Mutating a minibinder against a Bacteroidales dihydroorotase domain protein

Our starting design is a helical minibinder of 77 residues that lays its first helix across the target's strands and neighbouring loops, with its second helix alongside. The target is a dihydroorotase bacterial domain-containing protein from Bacteroidales, and the sequence here may be just one domain of it.

Target: MKNKISAAFAALCLTVSPLEAQDLKTTTWSSFGVSFKAPSDITIEDDSEEGYIVSTPTYYITVQLLEGEGLKRSELASELKNIATDDEITEQSSVTEFELPQFYGVRLQGICDTEQCLYSYLLAKDESCGFYVSITYREKNDKKPEDILNSFKLEE

Starting design: MSEEYRELYAELRFRAFRVVHRYRYRARRAPEGEPDPEEVVRYVVERIRRLLRRRGLERFLPYMPNFERMVREDVAR

A model of the two together, with the target as the first chain:
């Protein structure tokens, strides 16, 4: 019986809501038909063929079209390291490969100026398109940037 | 203008685009507030100049005045 109260209290503490259950909204870069979920208090900083940039008080999310004809899945990791180095990201993690329903992905974490950043390339599995994604955030242990990245999907 | 330069210029434009936006975002959150537009331009130009040197592309440094004008136009928007 004592565990029932402790379990309820622990469950309450552990149910500090998943971000996606709270205030997550789909936002779409209509120029290229890609969408992702972000906190509901976004400000659209740019919405053009050059990029889709949104911000919240905590996150700064940049999406651009991945350049280069014929970029292959096998090249993503090395190209991501190149871009991160060119963008002067420091304290770079190793590159992690991952997979979404519609994308092959690579990502790394590092420091952009004085903040945490998550860099990623997403390559559509049908090879029709690819995206550069970066998310700037404050706290090293914040998991929301990965949740945002994992919500990417192609419309239509 | 050579095709090599045109391709490089397009790539640098994409990089400048996100550097400008990231700088402004960071600056809006700083106590100093939004920076003078010329400070943004100098920051972006210095970043790109460093990139050219890092990649061994110093032969394109003389074209930076044209690039700087493009950055200034972007910042003014």
């Amino acid at each position: 019986m004592k565990n029932k109260i402790s379990a309820a209290f622990a469950a309450l503490c552990l149910t500090v809501s998943p971000l996606e259950a709270q205030d997550l909204k789909t936002t779409t870069w209509s120029s290229f038909g890609v969408s992702f979920k972000a906190p509901s208090d976004i400000t659209i900083e740019d919405d053009s063929e050059e990029g889709y940039i949104v911000s919240t008080p905590t996150y700064y999310i940049t999406v651009q079209l991945l350049e280069g004809e014929g970029l292959k899945r096998s090249e993503l990791a090395s190209e991501l390291k190149n871009i991160a180095t060119d963008d002067e990201i420091t304290e770079q993690s190793s590159v992690t490969e991952f997979e979404l329903p519609q994308f092959y992905g690579v990502r790394l974490q590092g420091i952009c100026d004085t903040e945490q950043c998550l860099y990623s390339y997403l390559l559509a599995k049908d090879e029709s398109c690819g995206f550069y994604v970066s998310i700037t955030y404050r706290e090293k242990n914040d998991k929301k940037p990965e949740d945002i990245l994992n919500s990417f999907k192609l419309e239509e | 203008m050579s095709e090599e330069y045109r391709e490089l210029y397009a790539e640098l434009r994409f990089r400048a685009f996100r550097v400008v936006h990231r700088y402004r975002y960071r600056a809006r959150r700083a106590p100093e507030g939004e920076p003078d537009p010329e400070e943004v331009v100098r920051y972006v130009v210095e970043r790109i100049r460093r990139l050219l040197r890092r990649r061994g592309l110093e032969r394109f440094l003389p074209y930076m005045p044209n690039f700087e004008r493009m950055v200034r136009e972007d910042v003014a928007r």

The interfaces are all generated by a model, and the effects on binding are predicted from them, not measured.

The site is rich in acidic residues, and the binder meets it with many arginines. From its first helix, Arg13, Arg18, Arg26, Arg28 and Arg29 form salt bridges with the target's Glu50, Asp87, Asp113, Glu45 and Glu115, respectively. Among them, Phe17, His21 and Tyr25 rest on the target's strands. From the second helix, more arginines reach the target's Asp86 and Glu88. Each round makes one mutation in the incumbent, the best design so far, and is judged against it.

What does asparagine in place of Tyr25 do to affinity for the target? The prediction leaves it about where it was. On the binder's first helix, the tyrosine lies against the target's Ser55 and Tyr60 and hydrogen-bonds to the backbone of Thr56. Asparagine keeps only the Tyr60 contact, and elsewhere the binder's Tyr43 and Arg54 let go of the target's Asp113 and Glu88. These interactions seem dispensable here, but with nothing gained the starting design remains the incumbent.

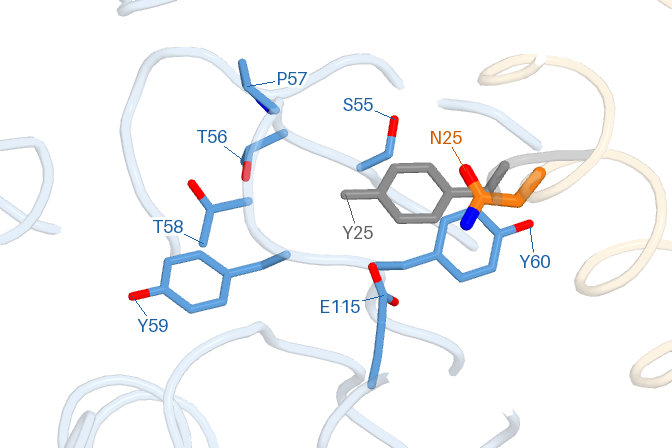
Asparagine (orange) in place of Tyr25 (gray), with target residues including Ser55, Thr56 and Tyr60 in blue. These views use one predicted model apiece and draw its polar contacts as dashes; the description keeps to bonds found in a majority of the models.

Is the variant with lysine in place of Arg18 a weaker or stronger partner? Apparently neither, as modelled. This first-helix arginine pairs with the target's Asp87, leans on Tyr132, and hydrogen-bonds to Gln64 and Tyr132. Lysine loses the hydrogen bonds but retains the salt bridge and the packing, which suggests that a positive charge on a long side chain does most of the work. Arg18 stays.

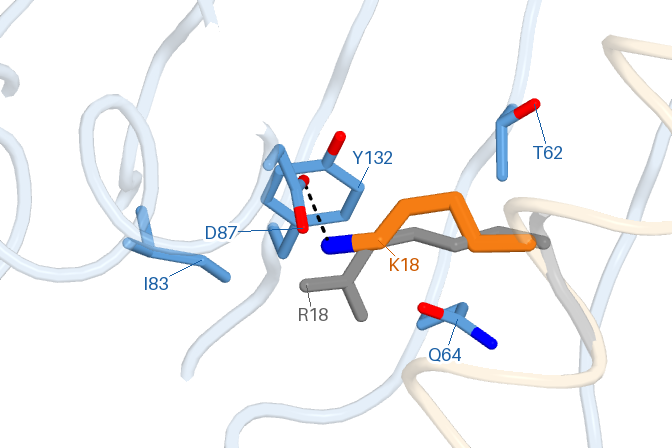
Lysine in place of Arg18, with the target's Gln64, Asp87 and Tyr132.

Does arginine in place of Phe14 do anything to binding at all? Yes, it is predicted to strengthen it. The phenylalanine, on the first helix, rests against the target's loop residue Glu67 and has a backbone hydrogen bond with Gln64. Arginine preserves both and adds a salt bridge to Glu67. A positive group probably suits that carboxylate better than an uncharged ring does, and Arg14 is carried forward.

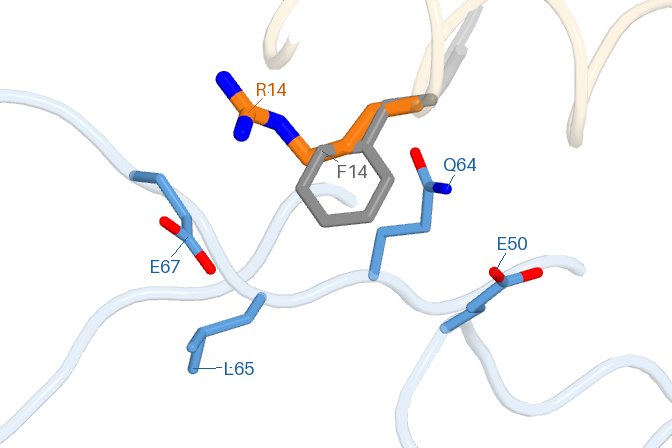
Arginine in place of Phe14, with the target's Glu50, Gln64, Leu65 and Glu67.

Would you call leucine in place of Phe17 beneficial, detrimental or neutral? Detrimental, by the computation. From the first helix, the ring covers the target's Asp46, Glu50, Gly51 and Ile53. Glycine has no side chain, so it may leave a shallow hollow that a flat ring fills better than a branched leucine. The variant cannot be placed reliably on the target, however, so we have no new contacts to test that idea. We keep Phe17.

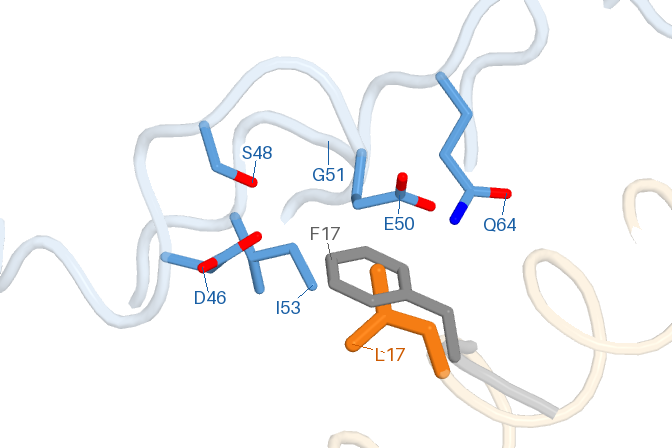
Leucine in place of Phe17, with the target's Asp46, Glu50, Gly51 and Ile53.

Does leucine in place of Arg55 improve binding? No, it makes predicted binding worse. The arginine reaches from the second helix to form a salt bridge with Asp86, on a target helix. How the variant sits is uncertain, but leucine carries no charge, so losing that pairing is a plausible cause. The incumbent keeps its arginine.

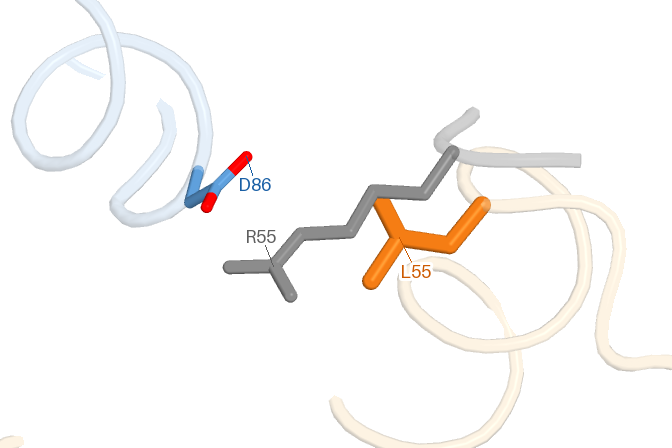
Leucine in place of Arg55, with the target's Asp86.

Can you tell whether lysine in place of Phe17 affects how the binder holds the target? It seems to: modelled binding weakens. The ring's neighbours include the target's acidic Asp46 and Glu50, which could attract a lysine, yet no trustworthy arrangement of the complex emerges. Presumably a flexible, charged chain cannot replace the ring's cover over Gly51 and Ile53. The mutation is dropped.

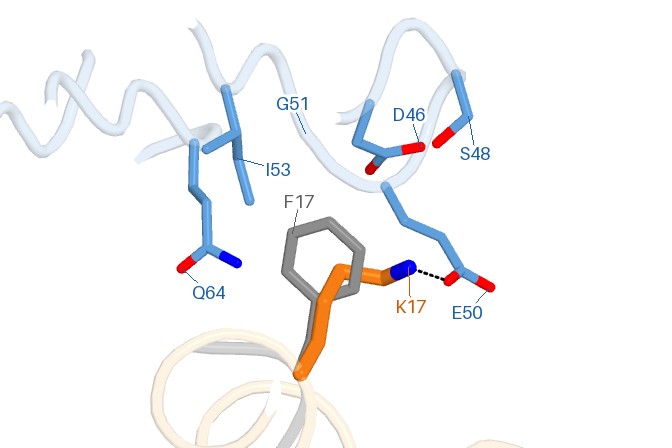
Lysine in place of Phe17, with the target's Asp46, Glu50, Gly51 and Ile53.

What happens to affinity with phenylalanine in place of Arg22? It is expected to rise. In the incumbent, this first-helix arginine touches the target's Cys112, hydrogen-bonds to Ser134 and has a backbone hydrogen bond with Tyr60. Phenylalanine gives up the Ser134 bond, keeps the rest, and also settles against Tyr60 and Thr136. This less charged patch of the strands appears to reward a broad nonpolar face. Phe22 joins the incumbent.

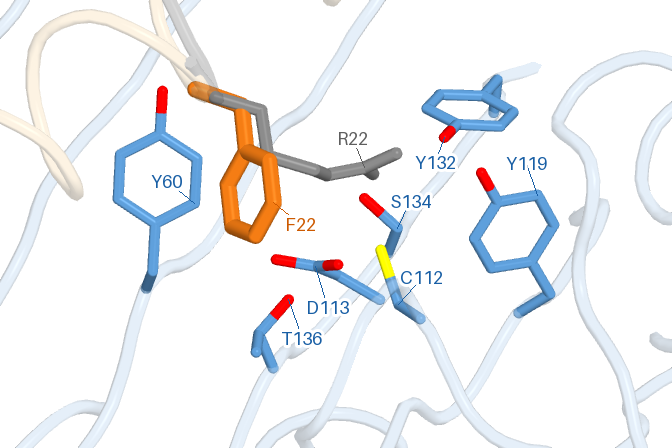
Phenylalanine in place of Arg22, with the target's Tyr60, Cys112, Ser134 and Thr136.

With phenylalanine in place of Leu51, is the binder a weaker or stronger partner? Stronger, it appears from the prediction. Both side chains lie against the target's Asp86 from the second helix. Elsewhere, the binder's His21 gains a hydrogen bond to the target's Asp46, while the binder's Arg15 loses its salt bridge to Asp86. The ring may span the gap to the target's helix better, though the contacts do not settle the matter. We take Phe51 forward.

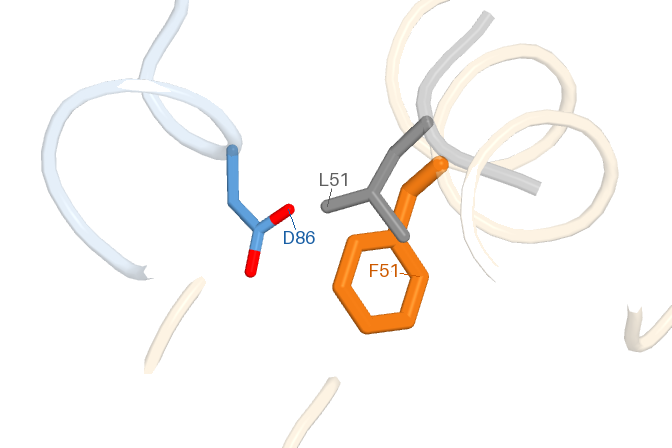
Phenylalanine in place of Leu51, with the target's Asp86.

Does methionine in place of Phe51 make any difference? Not really, it is computed to be neutral. Methionine still meets the target's Asp86. The binder's Arg54 now touches the target's Thr85, and the hydrogen bond from His21 to the target's Asp46 disappears. So neither that bond nor an aromatic ring looks essential, and what methionine shares with phenylalanine may be a longer reach than leucine's. Phe51 remains.

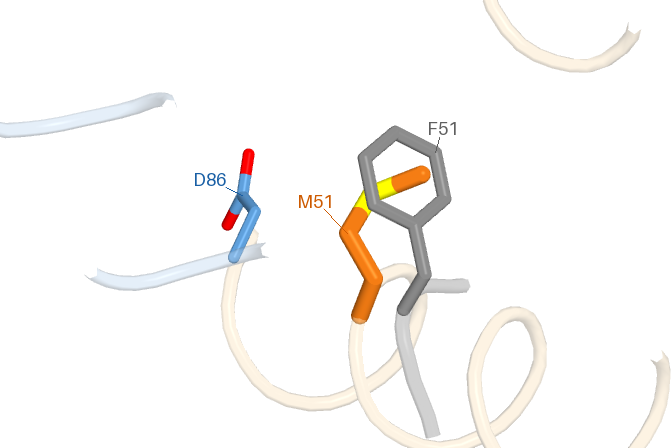
Methionine in place of Phe51, with the target's Asp86.

Which word fits glutamine in place of Phe17: beneficial, detrimental or neutral? Detrimental, and the predicted loss is large. Glutamine only grazes the target's Asp46 and Glu50 and no longer covers Gly51 or Ile53. The binder shifts on the target, and among other changes its Arg14 comes to lean on the target's Glu50 instead of Glu67. That movement suggests the ring helps set the position of the whole helix. The incumbent is unchanged.

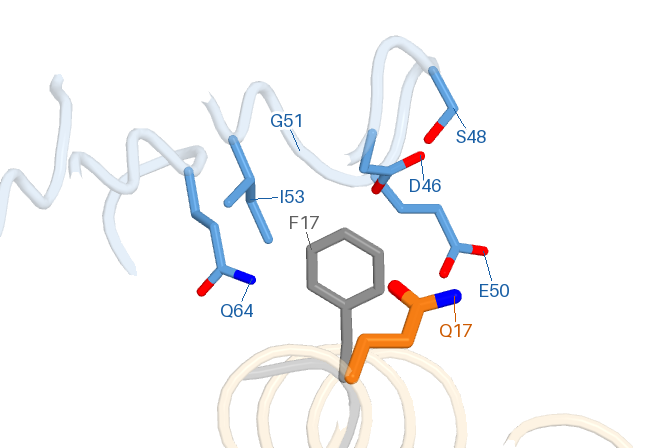
Glutamine in place of Phe17, with the target's Asp46, Glu50, Gly51 and Ile53.

Now that the incumbent carries Phe22 and Phe51, does leucine in place of Phe17 improve binding? No, predicted binding is far worse. This time we can see how leucine sits: it reaches the target's Glu50 and Ile53 but misses Asp46 and Gly51. The binder's His21 also loses its hydrogen bond to Asp46, although Tyr25 gains one to the backbone of the target's Thr56. Being nonpolar seems insufficient without the ring's breadth, and Phe17 stays.

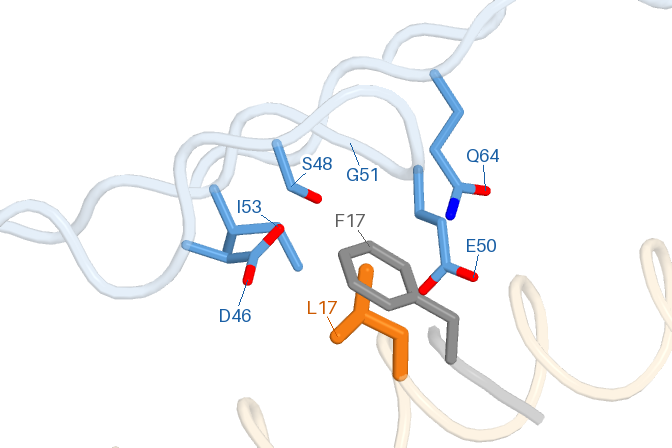
Leucine in place of Phe17, with the target's Asp46, Ser48, Glu50, Gly51 and Ile53.

Would you say that lysine in place of Arg13 affects binding? In the model it doesn't appear to. Either residue forms a salt bridge from the first helix to Glu50, in a target loop. The charge probably matters more than the shape of the group carrying it, and the incumbent retains Arg13.

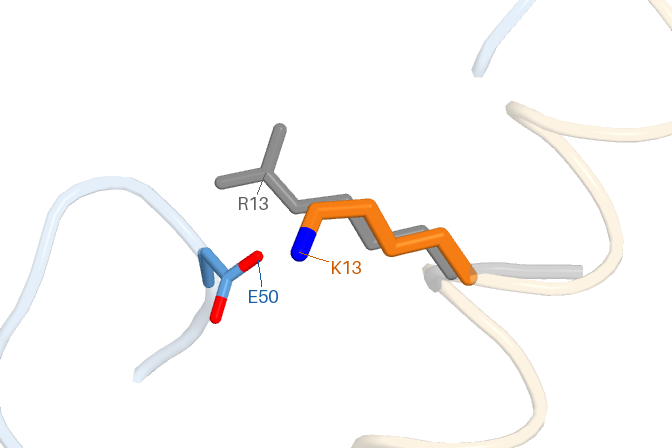
Lysine in place of Arg13, with the target's Glu50.

What does leucine in place of Asp74 do to affinity? It raises the predicted affinity. The aspartate, on the binder's fourth helix, has no lasting contact with the target, and leucine only brushes the target's Glu50. So slight a touch explains little. Removing a negative charge near an acidic surface may help, as may leucine's greater preference for a helix. Leu74 is adopted.

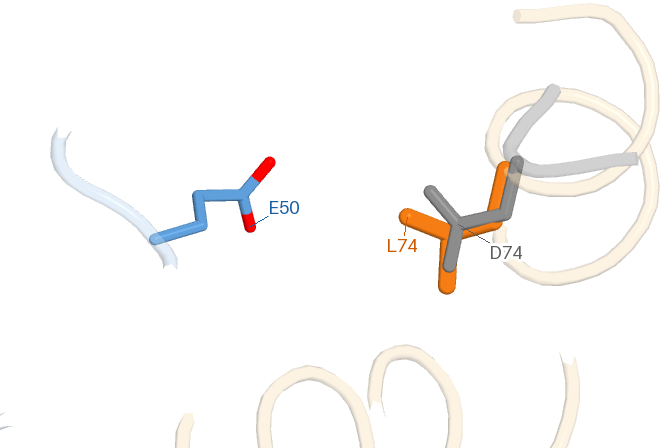
Leucine in place of Asp74, with the target's Glu50.

Does glycine in place of Pro31 make a weaker or a stronger partner? A stronger one, according to the computation. The position lies in the binder's loop after the first helix, and neither residue makes steady contact with the target, so contacts do not explain the gain. Glycine allows backbone angles that proline forbids, which could let the helices settle differently. Gly31 goes into the incumbent.

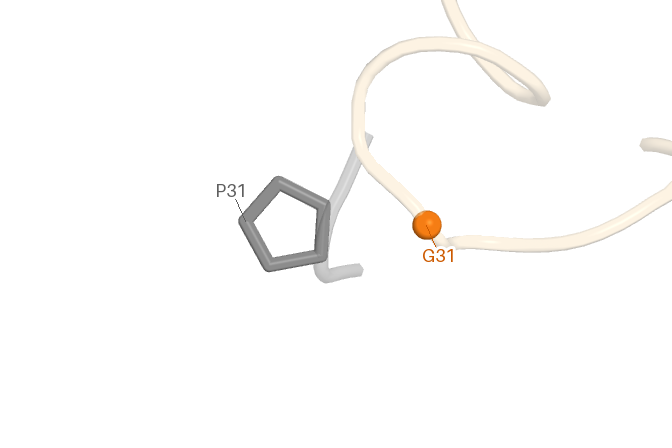
Glycine in place of Pro31, with the old binder laid onto the new pose and no target residue near enough to draw.

Does tyrosine in place of Leu61 change binding at all? Not really, the prediction is about the same. This position is on the binder's third helix, and neither side chain engages the target in any sustained way. The bulkier residue seems to be tolerated without contributing, so we keep Leu61.

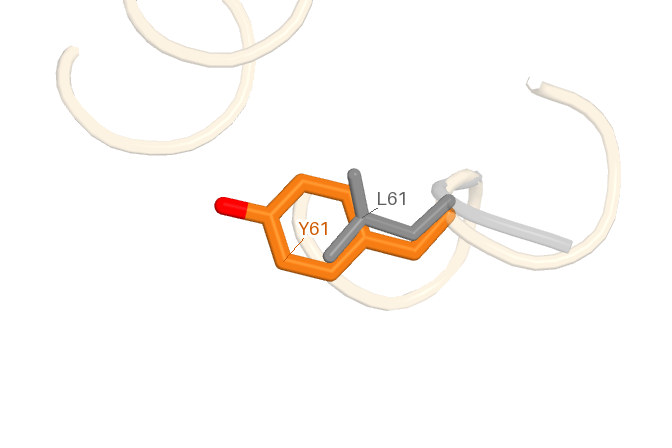
Tyrosine in place of Leu61, with no target residue near enough to draw.

Is phenylalanine in place of Arg15 beneficial, detrimental or neutral? Beneficial, as predicted. In the incumbent, this first-helix arginine lies against the target's Asp86, hydrogen-bonds to its backbone and pairs with Asp87. Phenylalanine keeps only the packing. Meanwhile the binder's Arg47 moves its hydrogen bond from the backbone of the target's Asp87 to that of Asp86, and the binder's Arg18 loses its touch on the target's Thr62 and its hydrogen bond to Tyr132. These changes do not readily explain a gain, though a ring may fit against the target's helix more snugly, or ease crowding among the binder's positive charges. Phe15 is kept.

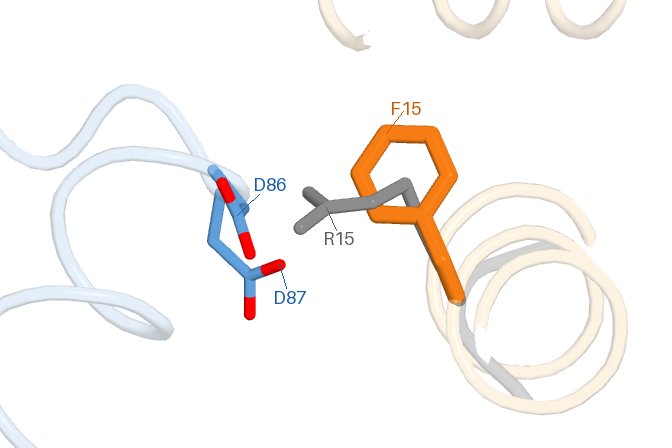
Phenylalanine in place of Arg15, with the target's Asp86 and Asp87.

That incumbent is the best design of the series. It carries Arg14, Phe15, Phe22, Gly31, Phe51 and Leu74, its interface is modelled with confidence, and it is predicted to bind far better than the start.

Final design: MSEEYRELYAELRRFAFRVVHFYRYRARRAGEGEPDPEEVVRYVVERIRRFLRRRGLERFLPYMPNFERMVRELVAR

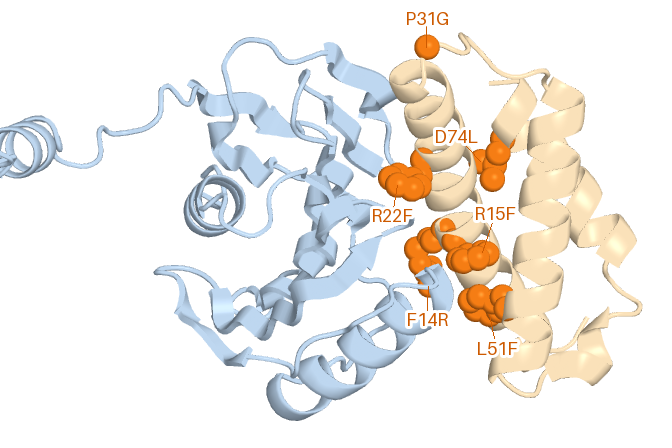
The whole final complex, with the target in pale blue, the binder in pale orange and the side chains that differ from the start as orange spheres.

So what does this target want from a binder? Above all, the predictions favor phenylalanine at binder position 17, lying over the target's Gly51 and Ile53. They also favor phenylalanine at 22, against the target's Tyr60 and Cys112, and at 15 and 51, against its Asp86, with methionine serving about as well at 51. Away from the main contacts they prefer leucine to aspartate at 74 and glycine to proline at 31, for reasons that remain uncertain.

Around those rings, the predictions favor positive side chains facing the target's acids: arginine at binder position 55 for Asp86, and at 14 beside Glu67, although the Glu67 salt bridge is absent from the final model. At 13 and 18, either arginine or lysine will do. They argue against leucine, lysine or glutamine at 17, against trading the charge at 55 for leucine, and against assuming that every acidic neighbour calls for an arginine, since at 15 a ring is predicted to do better.